# Reshaping an antibody interface against a YybH family protein

The target was a YybH family protein from Bacillota: MSNKQAIIDKILKNEKAINERWNAGDYFGFLDCYIDDVTFVDPGIPSMFQSREEVRKKMELKFPYKEFPIVKSEYSNEKVVVSDGEDMAVLTYNLHNYIQGKNGKVLPLPLWHTTEVYQLIQGEWRIIHNHWSFAQVPELMESVQAIFTELAKED

The starting antibody Fv, numbered sequentially along each chain, was: VH: EVQLVQSGAEVKKPGESLKISCKGSGYKFTAYRIGWVRQMPGKGLEWMGIILVRKSVSRYSPSFQGQVTISADKSISTAYLQWSSLKASDTAMYYCARVRLFFPWVFVPDYWGQGTLVTVSS VL: QSVLTQPPSVSGAPGQRVTISCTGSSSNLGILGFVHWYQQLPGTAPKLLIYGNNVRRSGVPDRFSGSKSGTSASLAITGLQSEDEADYYCQSFDLNTDSIVFGGGTKLTVL

In silico complex, binder last:
Amino acid sequence: MSNKQAIIDKILKNEKAINERWNAGDYFGFLDCYIDDVTFVDPGIPSMFQSREEVRKKMELKFPYKEFPIVKSEYSNEKVVVSDGEDMAVLTYNLHNYIQGKNGKVLPLPLWHTTEVYQLIQGEWRIIHNHWSFAQVPELMESVQAIFTELAKED
Amino acid sequence: EVQLVQSGAEVKKPGESLKISCKGSGYKFTAYRIGWVRQMPGKGLEWMGIILVRKSVSRYSPSFQGQVTISADKSISTAYLQWSSLKASDTAMYYCARVRLFFPWVFVPDYWGQGTLVTVSS
Amino acid sequence: QSVLTQPPSVSGAPGQRVTISCTGSSSNLGILGFVHWYQQLPGTAPKLLIYGNNVRRSGVPDRFSGSKSGTSASLAITGLQSEDEADYYCQSFDLNTDSIVFGGGTKLTVL
């Protein structure tokens, strides 16, 4: 197994463990992997967070989702690109979470994209940047269509 | 059936303290959030803040930060809104509401208390 | 000034259709924004009518409907009845203030 392949396997294993903690209501899974001055973006914030503490504060009120537990996570398009120096890596993948309602019905949540930038720090792979987004957002397409419609009126 | 029952009307003088209550029944109180809404006479609804009862974590809208305290006693399924020193401008109807969280950015007050009228005058 | 803008009043005759608008910004009614609507009958607490842009709460007649496009939302009431006379509020969540926000309210008068 190449050194790069060993890094890839470790990052993927750690990421899936982080998501298992999240699904169990423990958001410290991903916070423990962040550096103190991590940059973080998701669709639920209007601007980038500049620290782990900002991410922690955002989560105190909002998690876990009590009425809709995540019962299944599906991963696709996983890729890890490791630097030639083997001290930085970029993880990208899609995440498809499923929730369960009170009647036992299982429903898919929207498909996520993520980009995670890792750096090897004191022998540990830490996340220095994390970006979450939706794979397809119908409302985004509606907004873009509205912009084009208005521009068409201008000639 | 889900009910939120608020404490009765209050007539107070400026400078006095006040704590009004909101008791939830017909659901698991600790599984939800409670929010507070002010409605001044003849005016619209104003969001004041919210508490995650299970963790006792409160957040306030910017206009109300430092003006009131939101708390809860989960042993009696009751949330509170509290002033340390009332002003005449605090005269209003105050509602509590149960708040559902569908996504981290989607909060929905789905059941409301009957309201507590607070009158502050000399 | 309320964060969400509603007309102060609308009116209609029985049987007619009226609409109530709710205008926000990208931070509250943008791509991730959802609008909820409340009816407040005179002297009573607000009552959740529609949530998630267009989902009617159980027991709400289908003559009430909601929609959202861009940063604007609309509540439509068809077959207008005298008991529909009330104040109507839109509500969303503002990502900038991390807080629930309401519209200023619209008084519906049935003529």
């Amino acid at each position: 197994m190449s050194n790069k392949q060993a890094i890839i396997d470790k990052i993927l294993k750690n990421e899936k463990a982080i998501n298992e903690r999240w699904n169990a209501g423990d958001y410290f899974g991903f916070l423990d992997c962040y550096i103190d001055d991590v940059t973080f973006v998701d669709p639920g914030i209007p601007s980038m967070f500049q620290s782990r503490e900002e991410v922690r504060k955002k989560m105190e009120l909002k998690f876990p989702y009590k009425e809709f537990p995540i019962v299944k996570s599906e991963y696709s398009n996983e890729k890890v690109v490791v630097s030639d120096g083997e001290d930085m890596a970029v993880l990208t993948y899609n995440l498809h979470n499923y929730i369960q309602g009170k009647n036992g019905k299982v429903l898919p949540l929207p498909l996520w994209h993520t980009t995670e930038v890792y750096q090897l720090i004191q022998g540990e792979w830490r996340i220095i940047h994390n970006h979450w987004s939706f794979a397809q957002v119908p409302e985004l397409m509606e907004s873009v269509q509205a912009i084009f419609t208005e521009l068409a009126k201008e000639d | 059936e889900v009910q939120l029952v608020q404490s009765g009307a209050e007539v107070k003088k400026p400078g006095e303290s006040l704590k009004i209550s909101c008791k939830g029944s017909g659901y698991k109180f600790t599984a939800y959030r409670i929010g507070w809404v002010r409605q001044m006479p003849g005016k619209g609804l104003e969001w004041m803040g919210i508490i995650l009862v299970r963790k006792s974590v409160s957040r306030y809208s910017p206009s109300f930060q430092g003006q009131v305290t939101i708390s809860a006693d989960k042993s009696i399924s009751t949330a509170y809104l509290q002033w340390s020193s009332l002003k005449a401008s605090d005269t209003a109807m105050y509602y509590c509401a149960r708040v559902r969280l569908f996504f981290p950015w989607v909060f929905v007050p789905d059941y409301w208390g009957q309201g507590t009228l607070v009158t502050v005058s000399s | 000034q309320s964060v969400l803008t509603q007309p102060p009043s609308v009116s209609g005759a029985p049987g007619q259709r009226v609409t109530i608008s709710c205008t926000g910004s990208s931070s509250n009614l943008g791509i991730l924004g959802f609008v909820h609507w409340y009816q407040q009958l005179p002297g009573t607490a607000p009552k959740l009518l529609i949530y998630g842009n267009n989902v009617r709460r159980s027991g709400v007649p289908d003559r009430f409907s909601g929609s959202k496009s861009g940063t604007s939302a609309s509540l439509a009431i068809t077959g207008l009845q005298s008991e529909d006379e009330a104040d109507y509020y839109c509500q969303s969540f503002d990502l900038n203030t991390d807080s629930i926000v309401f519209g200023g309210g619209t008084k519906l008068t049935v003529l």

All structures and binding outcomes were computed predictions, not measurements.

## The loops around target residues 57–62

Relative to the starting antibody, which was the first working design, heavy-chain R33L + light-chain I31V was predicted to bind far worse. In CDR-H1, R33 had hydrogen-bonded to the backbone of target L61, which a leucine side chain cannot do. In CDR-L1, I31 had rested against target V137 and E139. The mutant could not be placed reliably and was dropped.

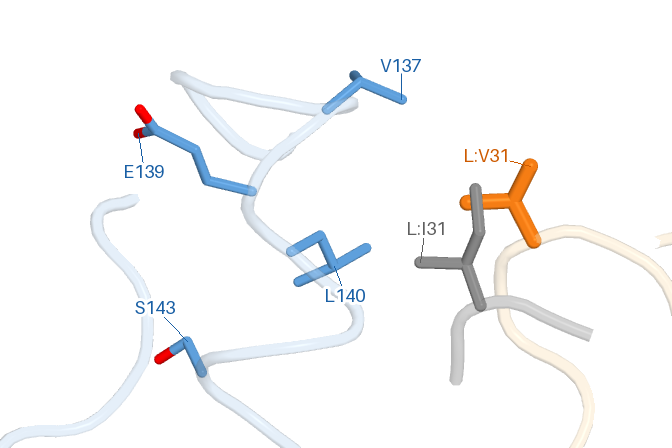
Light-chain I31V is shown near target V137, E139 and L140, with the old side chain gray, the new one orange and the target blue. The close-ups each come from a single predicted structure, whose polar contacts are dashed; the text goes by what most predictions agree on, which may be fewer bonds.

The light-chain F93M + D98L mutant was modelled as a far worse binder than the working design. Within CDR-L3, F93 had only grazed target K62, but D98 had formed salt bridges with target K58 and K62. No dependable pose emerged, plausibly because leucine offered those lysines no countercharge.

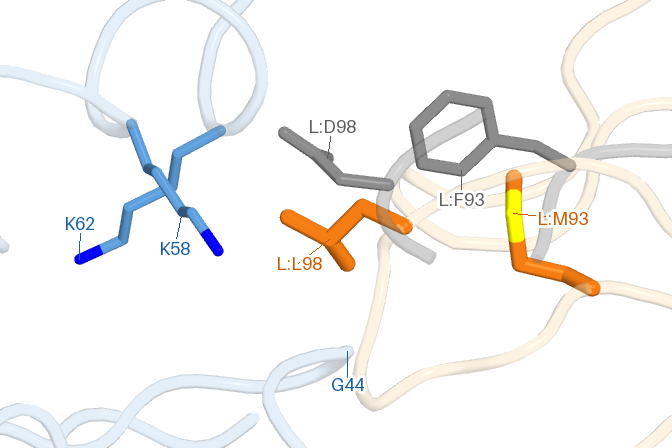
Light-chain F93M + D98L is shown with target G44, K58 and K62.

With heavy-chain R33L + F102V, the antibody was expected to bind less tightly. L33 still touched target L61 but lost the hydrogen bond. The pose shifted, and position 102 in CDR-H3 traded target F68 for F148. Either the missing bond or the smaller side chain at 102 could have been responsible.

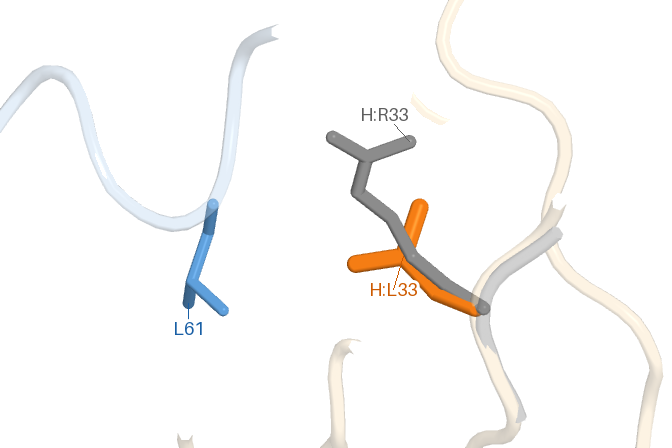
Heavy-chain R33L is shown beside target L61, with the old binder laid onto the new pose.

Predicted affinity following heavy-chain R59T + light-chain L95Y turned out lower. In CDR-H2, threonine kept contact with target L61 but gave up arginine's salt bridge to target E60 and hydrogen bond to the K57 backbone, a likely cost. In the shifted pose, light-chain Y95 retained contact with target P46 but not G44.

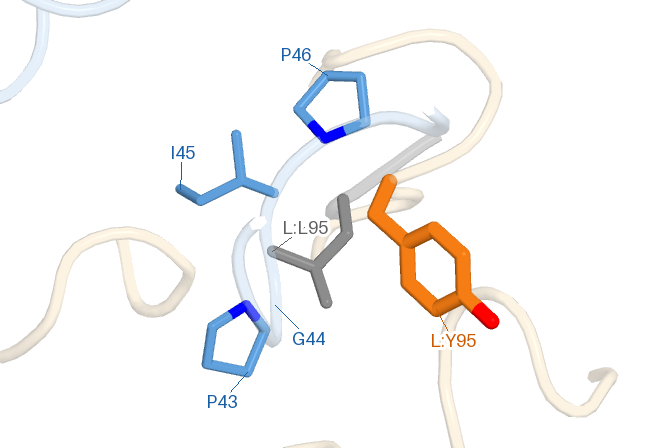
Light-chain L95Y is shown alongside target P43, G44, I45 and P46.

## CDR-H2, CDR-H3 and their neighbours

Relative to the working design, heavy-chain R54A + V106I was predicted to bind better. Alanine removed a CDR-H2 positive charge from beside target K66, probably easing repulsion. As the pose shifted, I106 in CDR-H3 reached hydrophobic target V144 and F148, whereas the shorter valine had made no lasting contact. Both changes entered the working design.

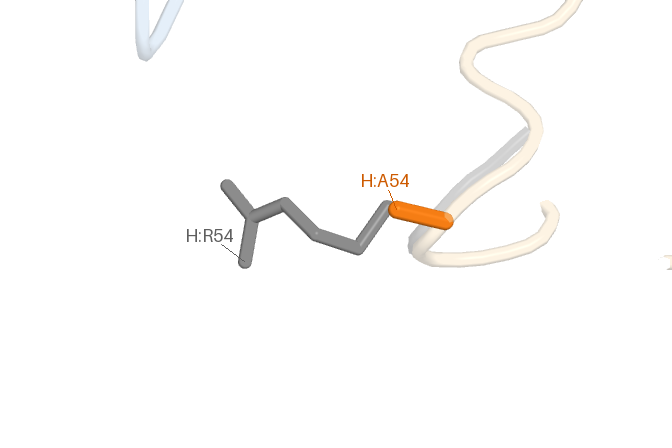
Heavy-chain R54A is shown with the old binder laid onto the new pose and no target residue near enough to draw.

The heavy-chain L101E + F103V mutant was modelled as a far worse binder than this updated design. L101 had lain against target K62 and Y65, and F103 against target P110 and V144. No reliable pose remained, suggesting that this part of CDR-H3 tolerated added charge or lost hydrophobic bulk poorly.

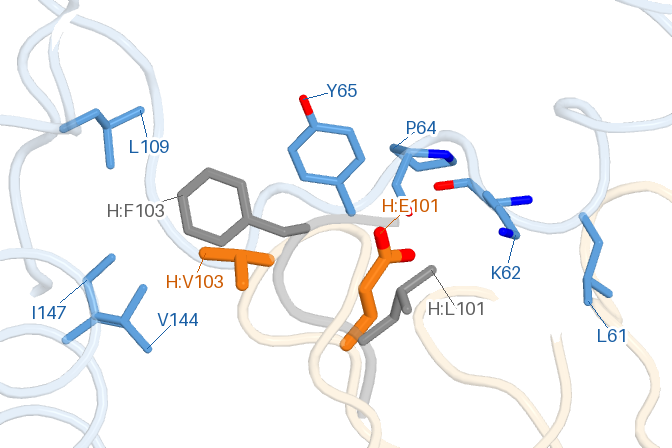
Heavy-chain L101E + F103V is laid onto the earlier pose near target K62, Y65, L109 and V144.

With heavy-chain P104A + light-chain L95F, the antibody was expected to bind less tightly. Proline had nestled against target M59, K62 and Y65, with a backbone hydrogen bond to K62. Alanine only brushed target K62 and F63, perhaps because the loop had lost proline's rigidity. Light-chain F95 met target G44 as leucine had, but heavy-chain W105 lost that residue.

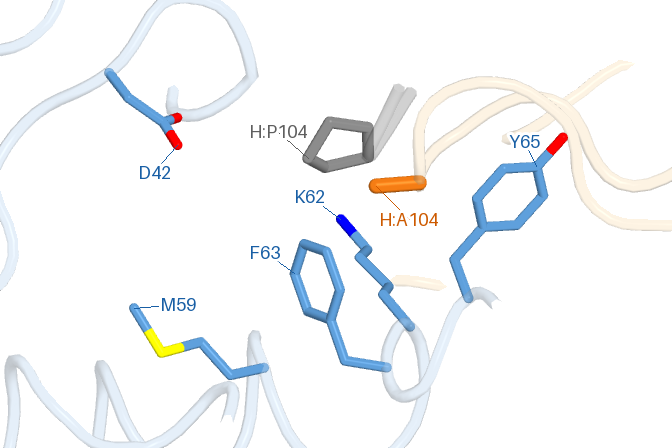
Heavy-chain P104A is shown among target M59, K62, F63 and Y65.

Computed affinity following heavy-chain L52M + K55V came out lower. In CDR-H2, methionine touched target E60 and L61 more fully than leucine had, while position 55 stayed disengaged. Heavy-chain R33 moved a hydrogen bond from the backbone of target P64 to that of F63. These contacts did not clearly explain the decline.

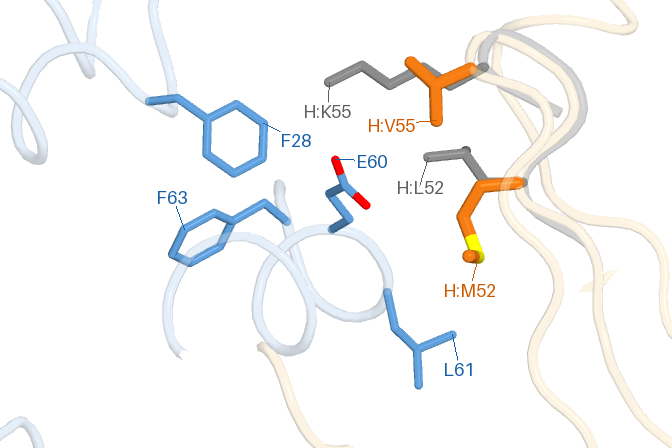
Heavy-chain L52M + K55V is shown near target E60, L61 and F63.

## The light-chain loops and CDR-H1

Relative to the working design, light-chain I31L + G52E was predicted to bind far worse. I31 had contacted target V137, and the backbone of G52 in CDR-L2 had hydrogen-bonded to target Q145. Glutamate may have crowded a site suited to glycine, although the mutant gave no trustworthy pose to check.

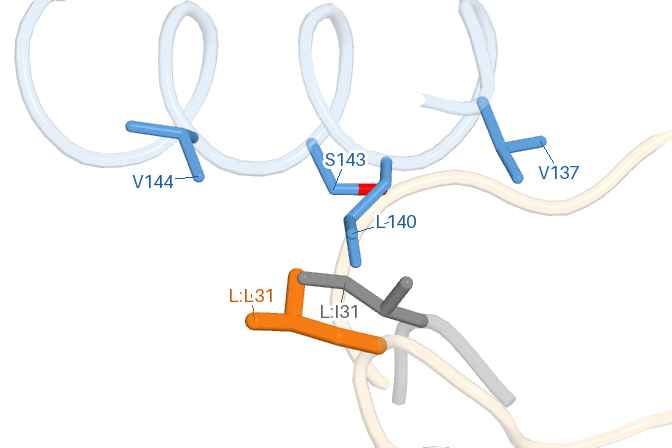
Light-chain I31L is shown with target V137, L140, S143 and V144.

The heavy-chain Y32Q + light-chain L32V mutant was modelled as a worse binder than the working design. Glutamine skimmed target E67 as tyrosine had, while valine kept a faint contact with target L140 and lost one with G44. Such small differences left the result largely unexplained.

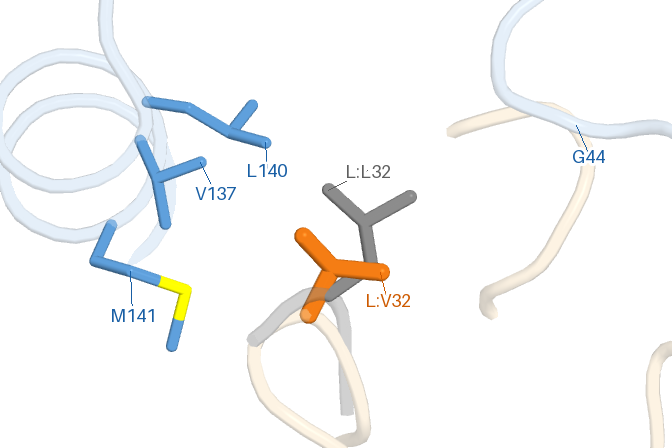
Light-chain L32V is shown near target G44, V137, L140 and M141.

With heavy-chain K28T + I106V, the antibody was expected to bind less tightly. Position 28 in CDR-H1 had no stable target partner either way, whereas restoring valine at 106 gave up target V144 and F148. This suggested that isoleucine's extra carbon mattered, though the paired change prevented certainty.

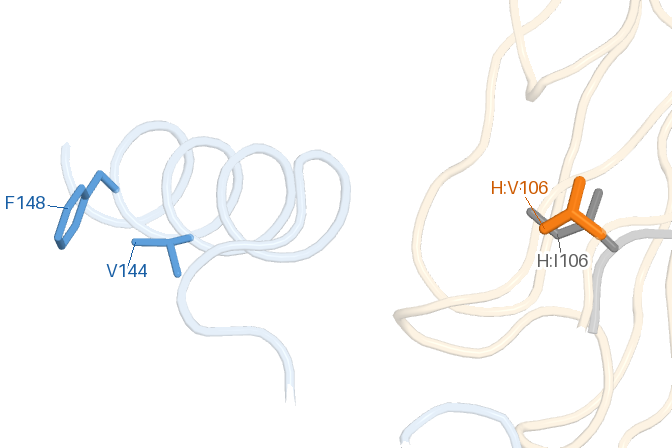
Heavy-chain I106V is shown with target V144 and F148.

Predicted affinity following light-chain R57N + D98Y turned out far lower. The changes removed two salt bridges, from R57 in CDR-L2 to target D155 and from D98 to target K62. As with the earlier mutant that neutralized D98, the antibody found no convincing placement.

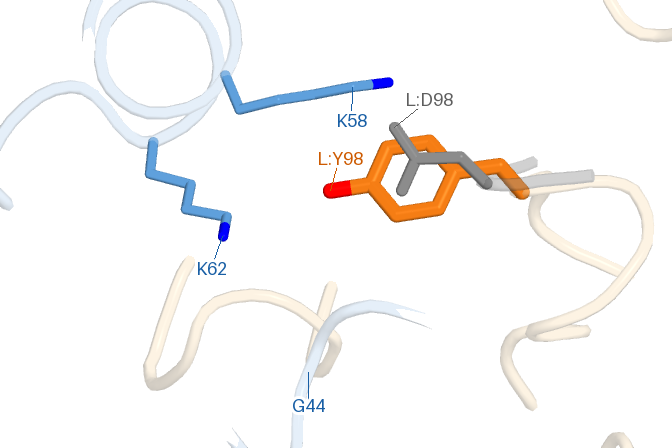
Light-chain D98Y is shown beside target G44, K58 and K62.

## The heavy-chain face along target residues 60–67

Relative to the working design, heavy-chain I50Y + R59L was predicted to bind far worse. In CDR-H2, Y50 replaced hydrophobic contact with target L61 by a hydrogen bond to its backbone, while L59 kept touching that residue. Heavy-chain R33 lost its bond to target P64, and light-chain S58 lost contact with target D155, so the changes may have disturbed the wider fit.

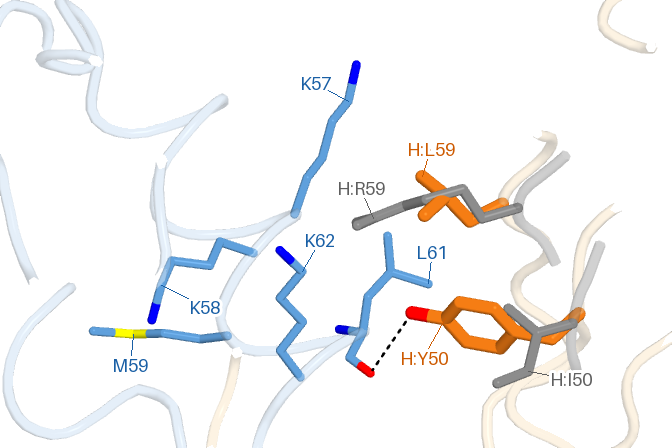
Heavy-chain I50Y + R59L is shown around target K57, K58, L61 and K62.

The heavy-chain K55N + V108I mutant was modelled as a better binder than the working design. Neither position had engaged the target consistently before. Now N55 hydrogen-bonded to the backbone of target E60, which the valine tried earlier could not do with its side chain, and I108 in CDR-H3 reached the ring of target F148. Heavy-chain R33 also gained a bond to the target K62 backbone. Both changes were kept, and either could have helped.

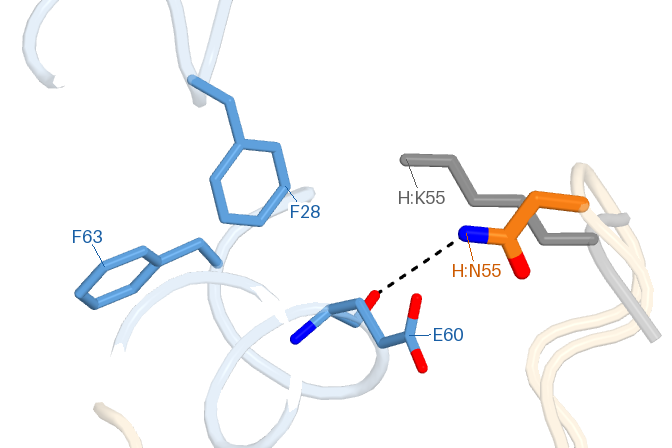
Heavy-chain K55N is shown near target F28, E60 and F63.

With heavy-chain A31V + light-chain S58D, the antibody was expected to bind less tightly than the new working design. Position 31 in CDR-H1 switched from target K66 to E67, and heavy-chain Y32 lost its hydrogen bond to that glutamate. In CDR-L2, serine had bonded to the backbone of target D155, but aspartate disengaged, possibly repelled by the like charge.

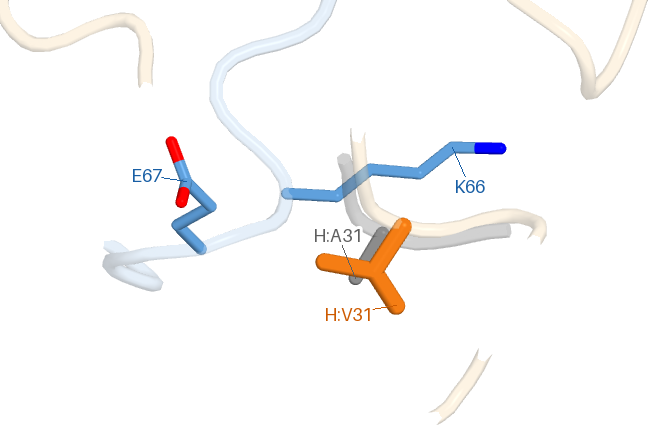
Heavy-chain A31V is shown beside target K66 and E67.

## The whole interface

The best design carried heavy-chain R54A + K55N + V106I + V108I and was predicted to bind far better than the starting antibody.

Its sequence was: VH: EVQLVQSGAEVKKPGESLKISCKGSGYKFTAYRIGWVRQMPGKGLEWMGIILVANSVSRYSPSFQGQVTISADKSISTAYLQWSSLKASDTAMYYCARVRLFFPWIFIPDYWGQGTLVTVSS VL: QSVLTQPPSVSGAPGQRVTISCTGSSSNLGILGFVHWYQQLPGTAPKLLIYGNNVRRSGVPDRFSGSKSGTSASLAITGLQSEDEADYYCQSFDLNTDSIVFGGGTKLTVL

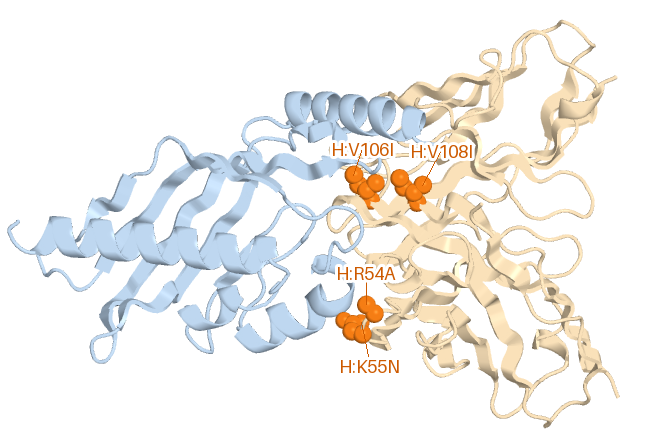
The final complex is shown with the target pale blue, the binder pale orange and the changed side chains as orange spheres.

Because changes came in pairs, preferences at single positions remained inferences. The predictions favored a hydrophobic CDR-H3, with heavy-chain L101 and P104 against target K62 and Y65, aromatic F102 and F103 against target V144, and isoleucines at 106 and 108 reaching target F148.

Around that core, they favored heavy-chain I50 against target L61 and hydrogen-bonding side chains for the target backbone: heavy-chain R33 and N55, and light-chain S58. They also favored opposite charges, pairing heavy-chain R59 with target E60 and light-chain D98 with target K62. They disfavored shrinking the hydrophobic CDR-H3 residues, removing salt bridges, adding bulk at heavy-chain 50 or light-chain 52, and placing like charges beside target K66 or D155.